User: The target is the N-terminal domain of an acyl-CoA dehydrogenase from Actinomycetes.

Target sequence: MTATIDLAAHRPGDAELRLRDEVRQFLADQRAAGAFRPRSDAWMSAADPAFSRRLGARGWLGMTLPARYGGHDRSPLERFAVVEELLAAGAPVAAHWIADRQMAPAILRNGTEEQRLRYLPGIARGGTDGTSTADGVTRVVTVLNRFGRMADVHSPEHRGPARRPAP

Starting binder: HPFEKIKEFFDYNFKMINILQKLAIKRKQSKNKKEKQKYYIKFRRLLNFLEFIQENGFDPVFFLLD

All structures and binding outcomes here come from computation, not from experimental measurement.

The first candidate makes the binder substitutions P2I and E51D. P2 has no stable target contact, while E51 forms salt bridges with target R79 and R101 and rests against F80. What happens?

Expert: Predicted binding is about the same, so the starting design remains the reference. I2 makes no lasting contact, and D51, in helix 2, keeps both salt bridges but leaves target F80. Retaining the charge may be enough.

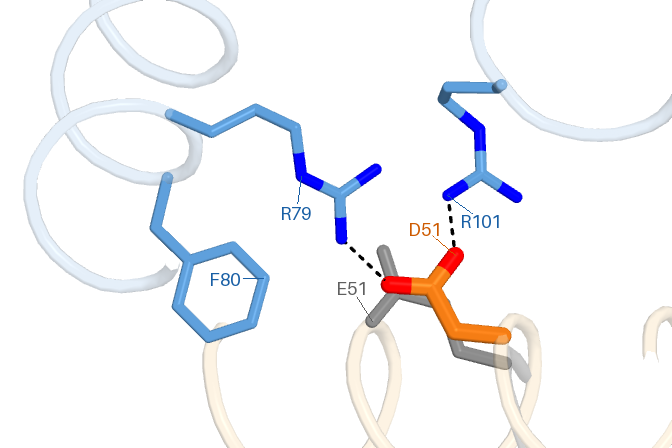
E51D beside target R79, F80 and R101, with the old side chain gray, the new one orange and target residues blue. Only one of the repeated predictions is pictured each time, with dashes for its possible hydrogen bonds; some don't hold up in repeat predictions, and the text doesn't count them.

User: What about E51D with F14K? F14, in helix 1, lies against target W43 and M44.

Expert: This candidate roughly ties the reference in silico and is not kept. D51 holds target R101 and F80 but loses R79. K14 still meets target W43 and M44, suggesting that lysine's hydrocarbon stem can stand in for the ring.

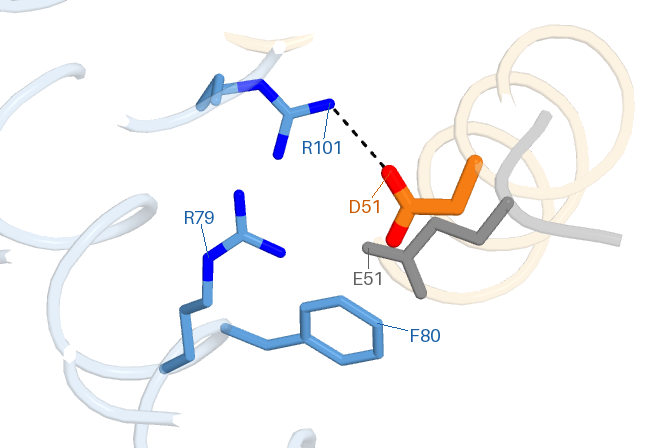
E51D with target R79, F80 and R101.

User: Binder Y40, in helix 2, touches and hydrogen-bonds to target E16. How does Y40R fare?

Expert: It outperforms the start in silico and becomes the reference. R40 lies against target P12, and in the shifted pose binder R27 gains a salt bridge to target E85. The benefit may come partly from this repositioning.

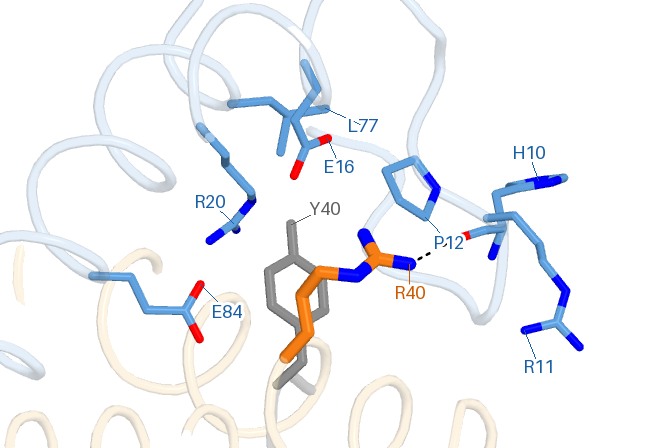
Y40R near target H10, P12 and E16.

User: Next come D11E, Q54M and F58V. Of the old residues, only Q54 has a steady contact, with target Q102.

Expert: Predicted binding hardly moves, and the reference stands. M54 keeps target Q102, both M54 and the loop residue V58 reach target L144, and E11 has no steady partner. Binder N48 loses target F80, possibly offsetting the added packing.

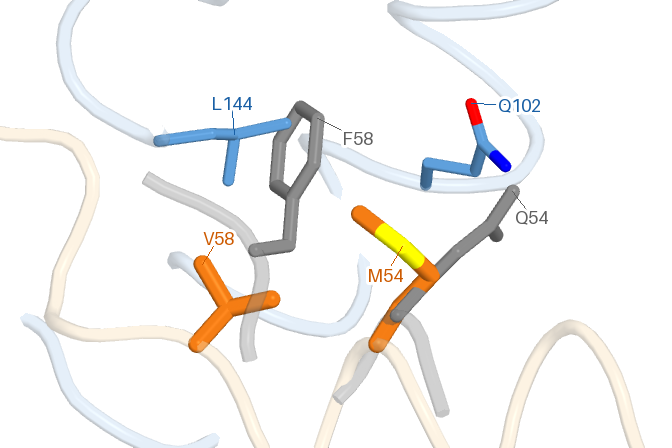
Q54M and F58V near target Q102 and L144, with the old binder overlaid on the new pose.

User: And Q54Y, at that same Q102 contact, together with F3V, where F3 has no regular partner?

Expert: The two designs are about level in silico, so neither substitution carries forward. Y54 touches and hydrogen-bonds to target Q102, while V3 remains unengaged. The new bond may do little more than replace one with water.

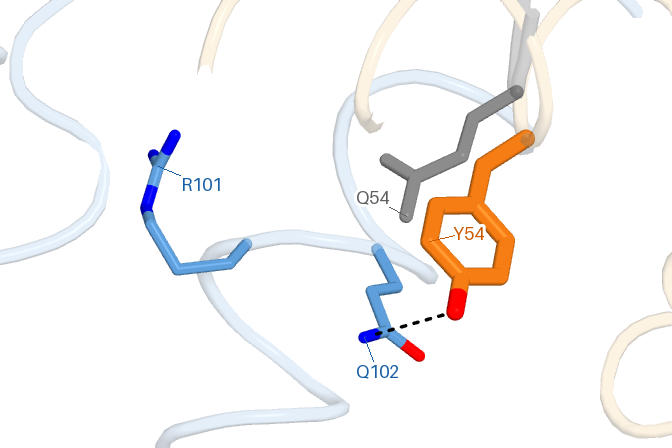
Q54Y beside target R101 and Q102.

User: In the reference, binder loop residues D59 and L64 have no persistent target contacts. What do D59S and L64F do?

Expert: Together they are predicted to strengthen binding, and both join R40 in the reference. S59 finds no partner, but F64 settles against target V143, L144, F147 and M150. Covering that hydrophobic patch is a plausible cause, although removing the charge of D59 could also contribute.

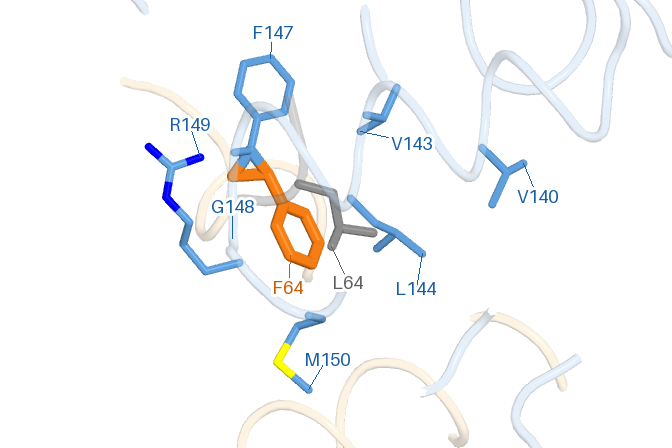
L64F among target V143, L144, F147 and M150.

User: Binder I41, in helix 2, only grazes target L7 and H10. What about I41P?

Expert: It underperforms severely in silico and is dropped. No reliable bound arrangement emerges. Proline lacks the backbone hydrogen that a helix needs for bonding, so it probably distorts helix 2 and displaces the neighboring interface residues.

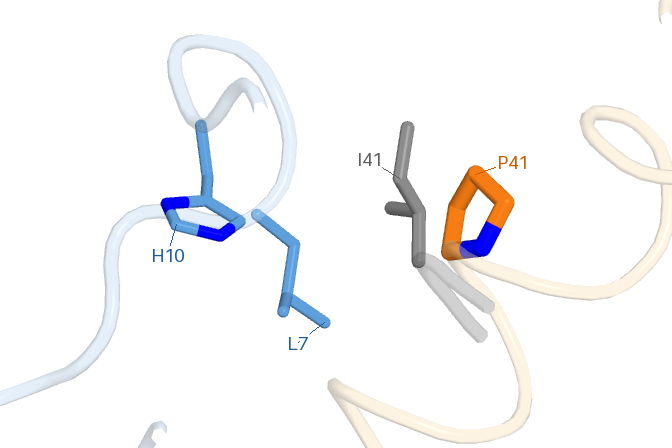
I41P next to target L7 and H10.

User: Further along that helix, L47 sits against target F80 and V83. How does L47V compare?

Expert: It is predicted to weaken binding greatly, so L47 stays. V47 keeps target F80 but loses V83, and binder Q37 and R40 lose their contacts with target H10. Valine is shorter and less suited to helices, either of which could unsettle this face.

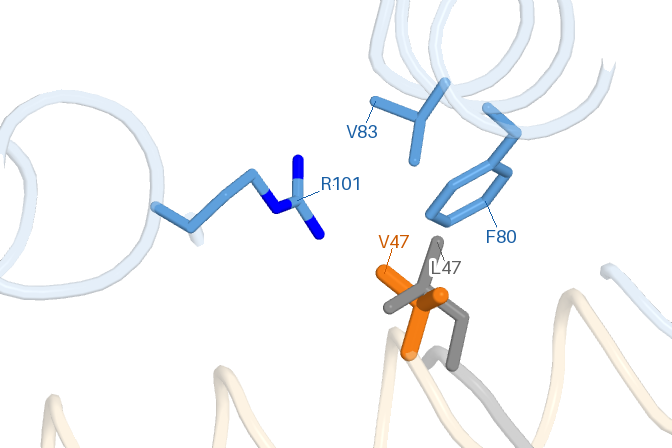
L47V with target F80, V83 and R101.

User: Consider L20Y with R40V. L20 brushes target L87, and R40 now hydrogen-bonds to the backbone of target H10.

Expert: The pair underperforms by a wide margin in silico and is discarded. With no trustworthy pose, the cause is uncertain: valine cannot supply arginine's side-chain hydrogen bond, and tyrosine might crowd the interface.

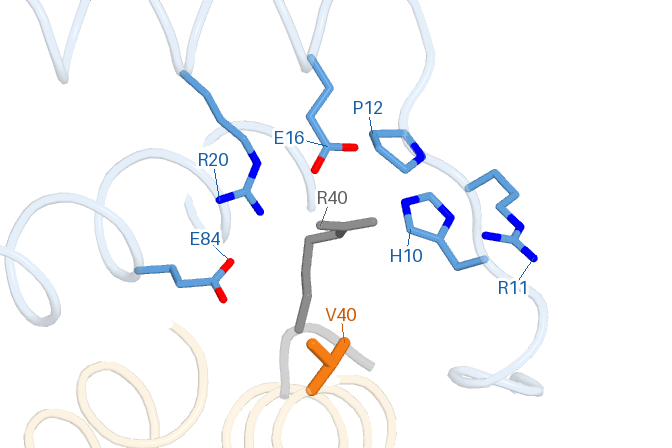
R40V near target H10, P12 and E16.

User: What of R44I and Q54S? R44 forms a salt bridge with target E16, lies along L77 and F80, and sits near the similarly charged R20. Q54 touches target Q102.

Expert: Predicted binding is essentially unchanged, as is the reference. I44 contacts target L7, L77 and F80, while S54 only skims target Q102 and A106. Extra nonpolar packing and less repulsion may balance the lost salt bridge.

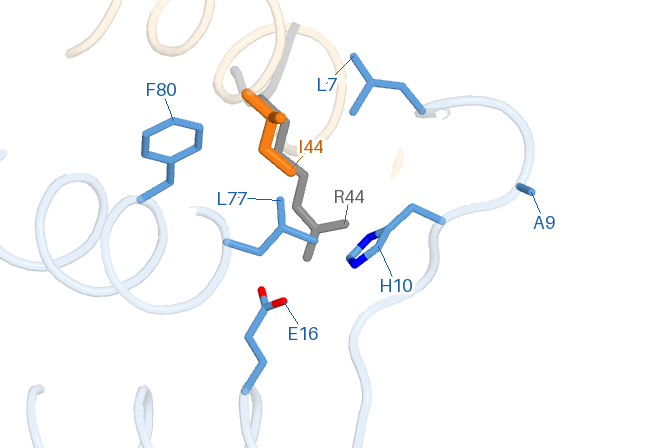
R44I among target L7, E16, L77 and F80.

User: Another candidate combines P2I, F14I and Q21M. P2 is unengaged, and F14 touches target W43 and M44. Q21 rests against target S40 and L87 and hydrogen-bonds to their backbones.

Expert: This combination is predicted to weaken binding and is set aside. I2 stays unengaged, and I14 and M21 keep their packing partners, but the backbone hydrogen bonds vanish. Losing glutamine's amide is the likeliest explanation, though that substitution is not isolated.

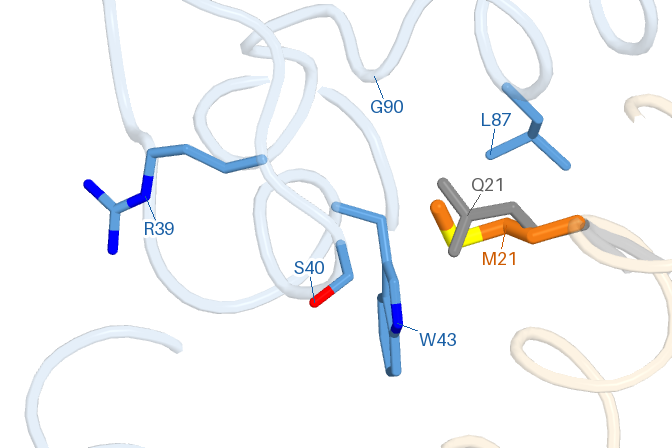
Q21M beside target S40 and L87.

User: How about R40Y, E51D and F64L? R40 bonds to the target's H10 backbone, E51 pairs with target R79 and R101, and F64 covers the patch around target L144.

Expert: In silico, this candidate underperforms heavily, leaving the reference in place. Y40 only brushes target E16, R20 and E84, and L64 loses the patch, while D51 keeps both salt bridges. Since earlier candidates tolerate E51D, the two reversions are the more probable cause.

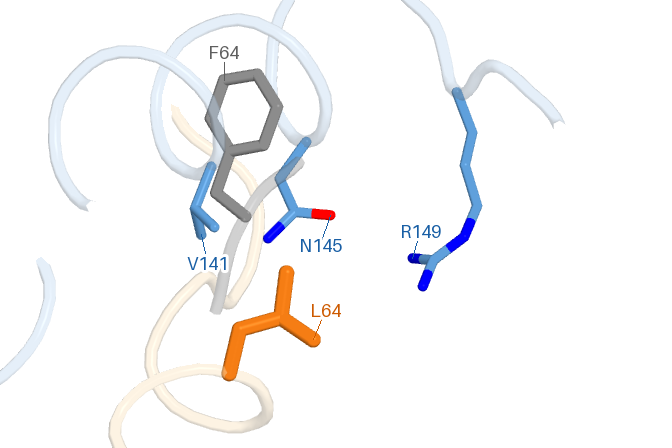
F64L near target V141, N145 and R149, with the old binder superimposed on the new pose.

User: Take Q21R, E51W and F64M. The old residues respectively engage the target's S40 and L87 backbones, its R79 and R101, and its L144 patch.

Expert: They are predicted to weaken binding sharply, and none is kept. The complex has no dependable pose. Tryptophan cannot form the salt bridges and arginine may not fit where glutamine does, but the effects cannot be separated.

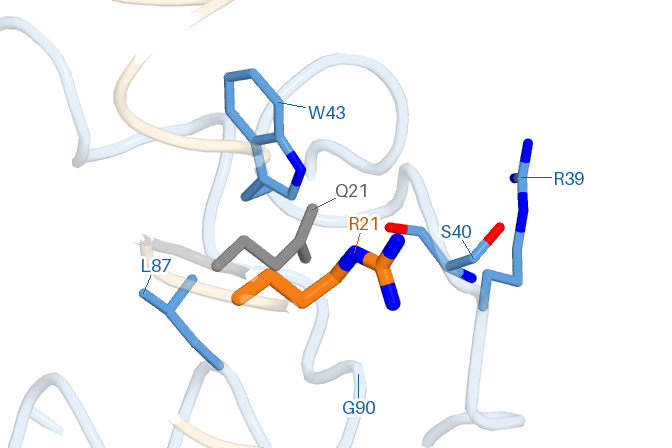
Q21R with target S40, W43 and L87.

User: Binder P2 still has no stable contact. What does P2F do alone?

Expert: It makes little difference in silico, so P2 remains. F2 finds no steady partner either, suggesting that this end of helix 1 contributes little to the interface.

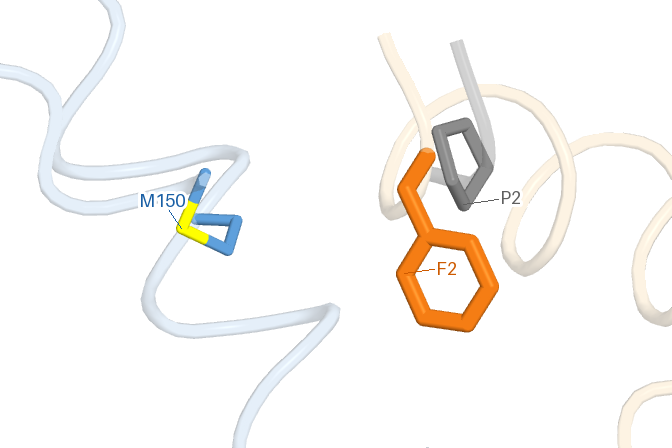
P2F shown with target M150.

User: Now I6Y, F14K and R44I. I6 touches target L144, F14 meets target W43 and M44, and R44 contacts target E16, L77 and F80, close to R20.

Expert: This candidate outperforms the reference in silico and replaces it. Y6 grazes target N145, K14 retains target W43 and M44, and I44 lies against target L7, L77 and F80. As the pose shifts, binder I41 packs against target L7 and binder R40 hydrogen-bonds to target H10, while binder N13 and N18 lose hydrogen bonds. Closer seating of helix 2 may explain the gain, but no single substitution can take credit: F14K and R44I each also appear in a neutral candidate.

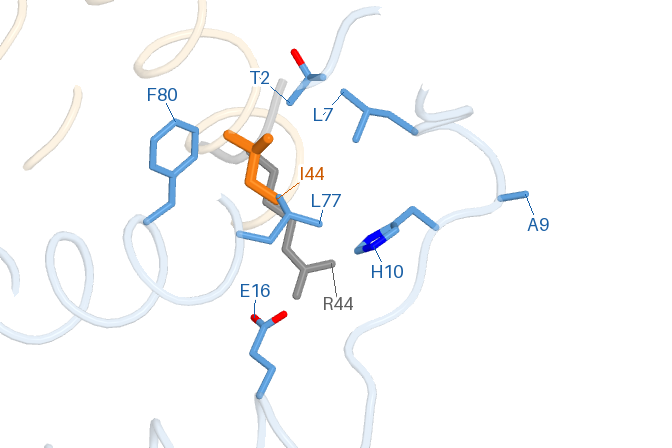
R44I surrounded by target L7, H10, L77 and F80.

User: What follows from N13S, K28R and V61F? N13 lightly touches target W43, K28 skims target A88, and V61 rests on target M103 and V141.

Expert: The result is a near tie in silico, and the reference holds. S13 has no steady contact, R28 leans on target A88, and F61 moves to target I98. These look like exchanges of comparable contacts.

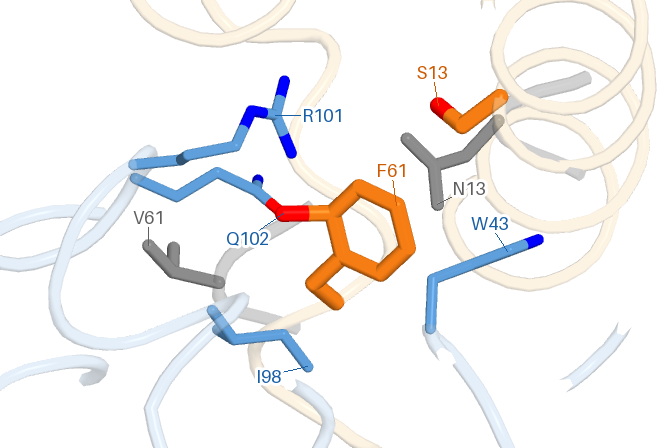
V61F and N13S near target W43, I98 and Q102, with the old binder overlaid on the new pose.

User: And K28R alone, starting from that light touch on target A88?

Expert: Predicted binding stays about level, so K28 is retained. R28 again packs against target A88, but the fuller contact apparently adds little.

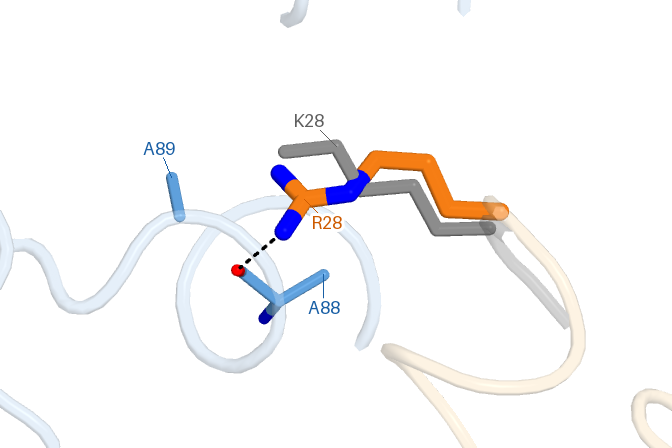
K28R beside target A88 and A89.

User: Binder R27, in helix 1, forms a salt bridge with target E85 and sits near the positive R20 and R24, touching R20. What does R27Q do?

Expert: It is predicted to weaken binding substantially, and R27 stays. Q27 hydrogen-bonds to target E84, but the salt bridge is gone, and binder Q21 trades its backbone partner at target S40 for R39. Arginine's attraction and reach appear to outweigh the nearby repulsion.

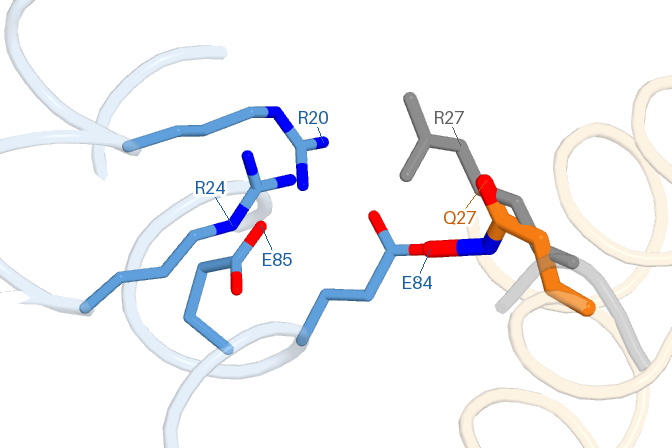
R27Q among target R20, R24, E84 and E85.

User: What about I41V, L47Y and V61I? I41 touches target L7, L47 meets target F80 and V83, and V61 contacts target M103 and V141.

Expert: The candidate greatly underperforms in silico and is not adopted. V41 keeps its partner, Y47 adds target R101, and I61 switches to target I98 and Q102. Binder I44 loses target L77. Tyrosine's bulk may displace helix 2, but the contacts do not clearly explain so large a drop.

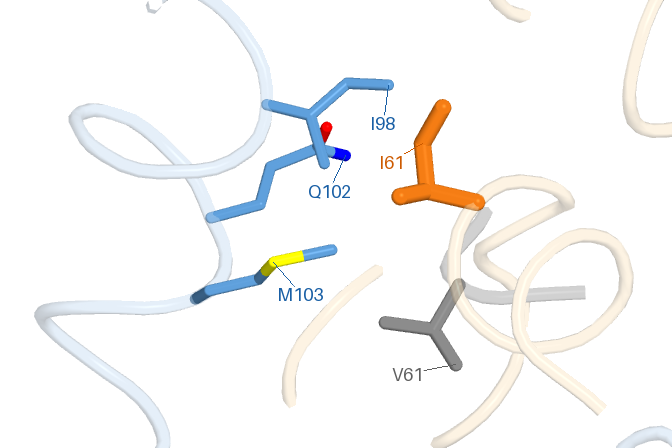
V61I near target I98, Q102 and M103, with the old binder superimposed on the new pose.

User: Which design is best overall, and what does this target want from a binder?

Expert: The best carries I6Y, F14K, Y40R, R44I, D59S and L64F. It far outperforms the start in silico, with a confidently predicted interface.

Final sequence: HPFEKYKEFFDYNKKMINILQKLAIKRKQSKNKKEKQKYRIKFIRLLNFLEFIQENGFSPVFFFLD

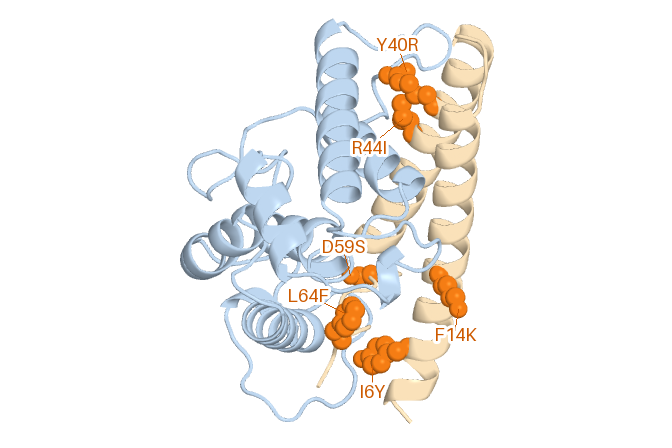
The final complex, with the target pale blue, the binder pale orange and side chains that differ from the start as orange spheres.

On helix 1, the predictions favor glutamine at 21 to bond with the target's S40 and L87 backbones, and arginine at 27 to pair with target E85. Binder I17, A24 and I25 provide nonpolar packing, though no candidate varies them. Position 14 accepts phenylalanine or lysine against target W43 and M44.

On helix 2, they favor arginine at 40, reaching target H10, P12 and E16, and a hydrophobic face of I41, F43, I44 and L47 over target L7, L77, F80 and V83. Leucine appears to be the best fit at 47. An acidic residue at 51 complements target R79 and R101.

In the loop, S59 and F64 are favored as a pair, although F64 is not among the final pose's steady contacts. Substitutions at 2, 28 and 54 show no predicted benefit.

The predictions argue against proline within helix 2, shortening L47 and neutralizing R27. Less directly, because the evidence comes from combined substitutions, they also discourage replacing Q21 or R40 and placing bulky aromatics at 47 or 51.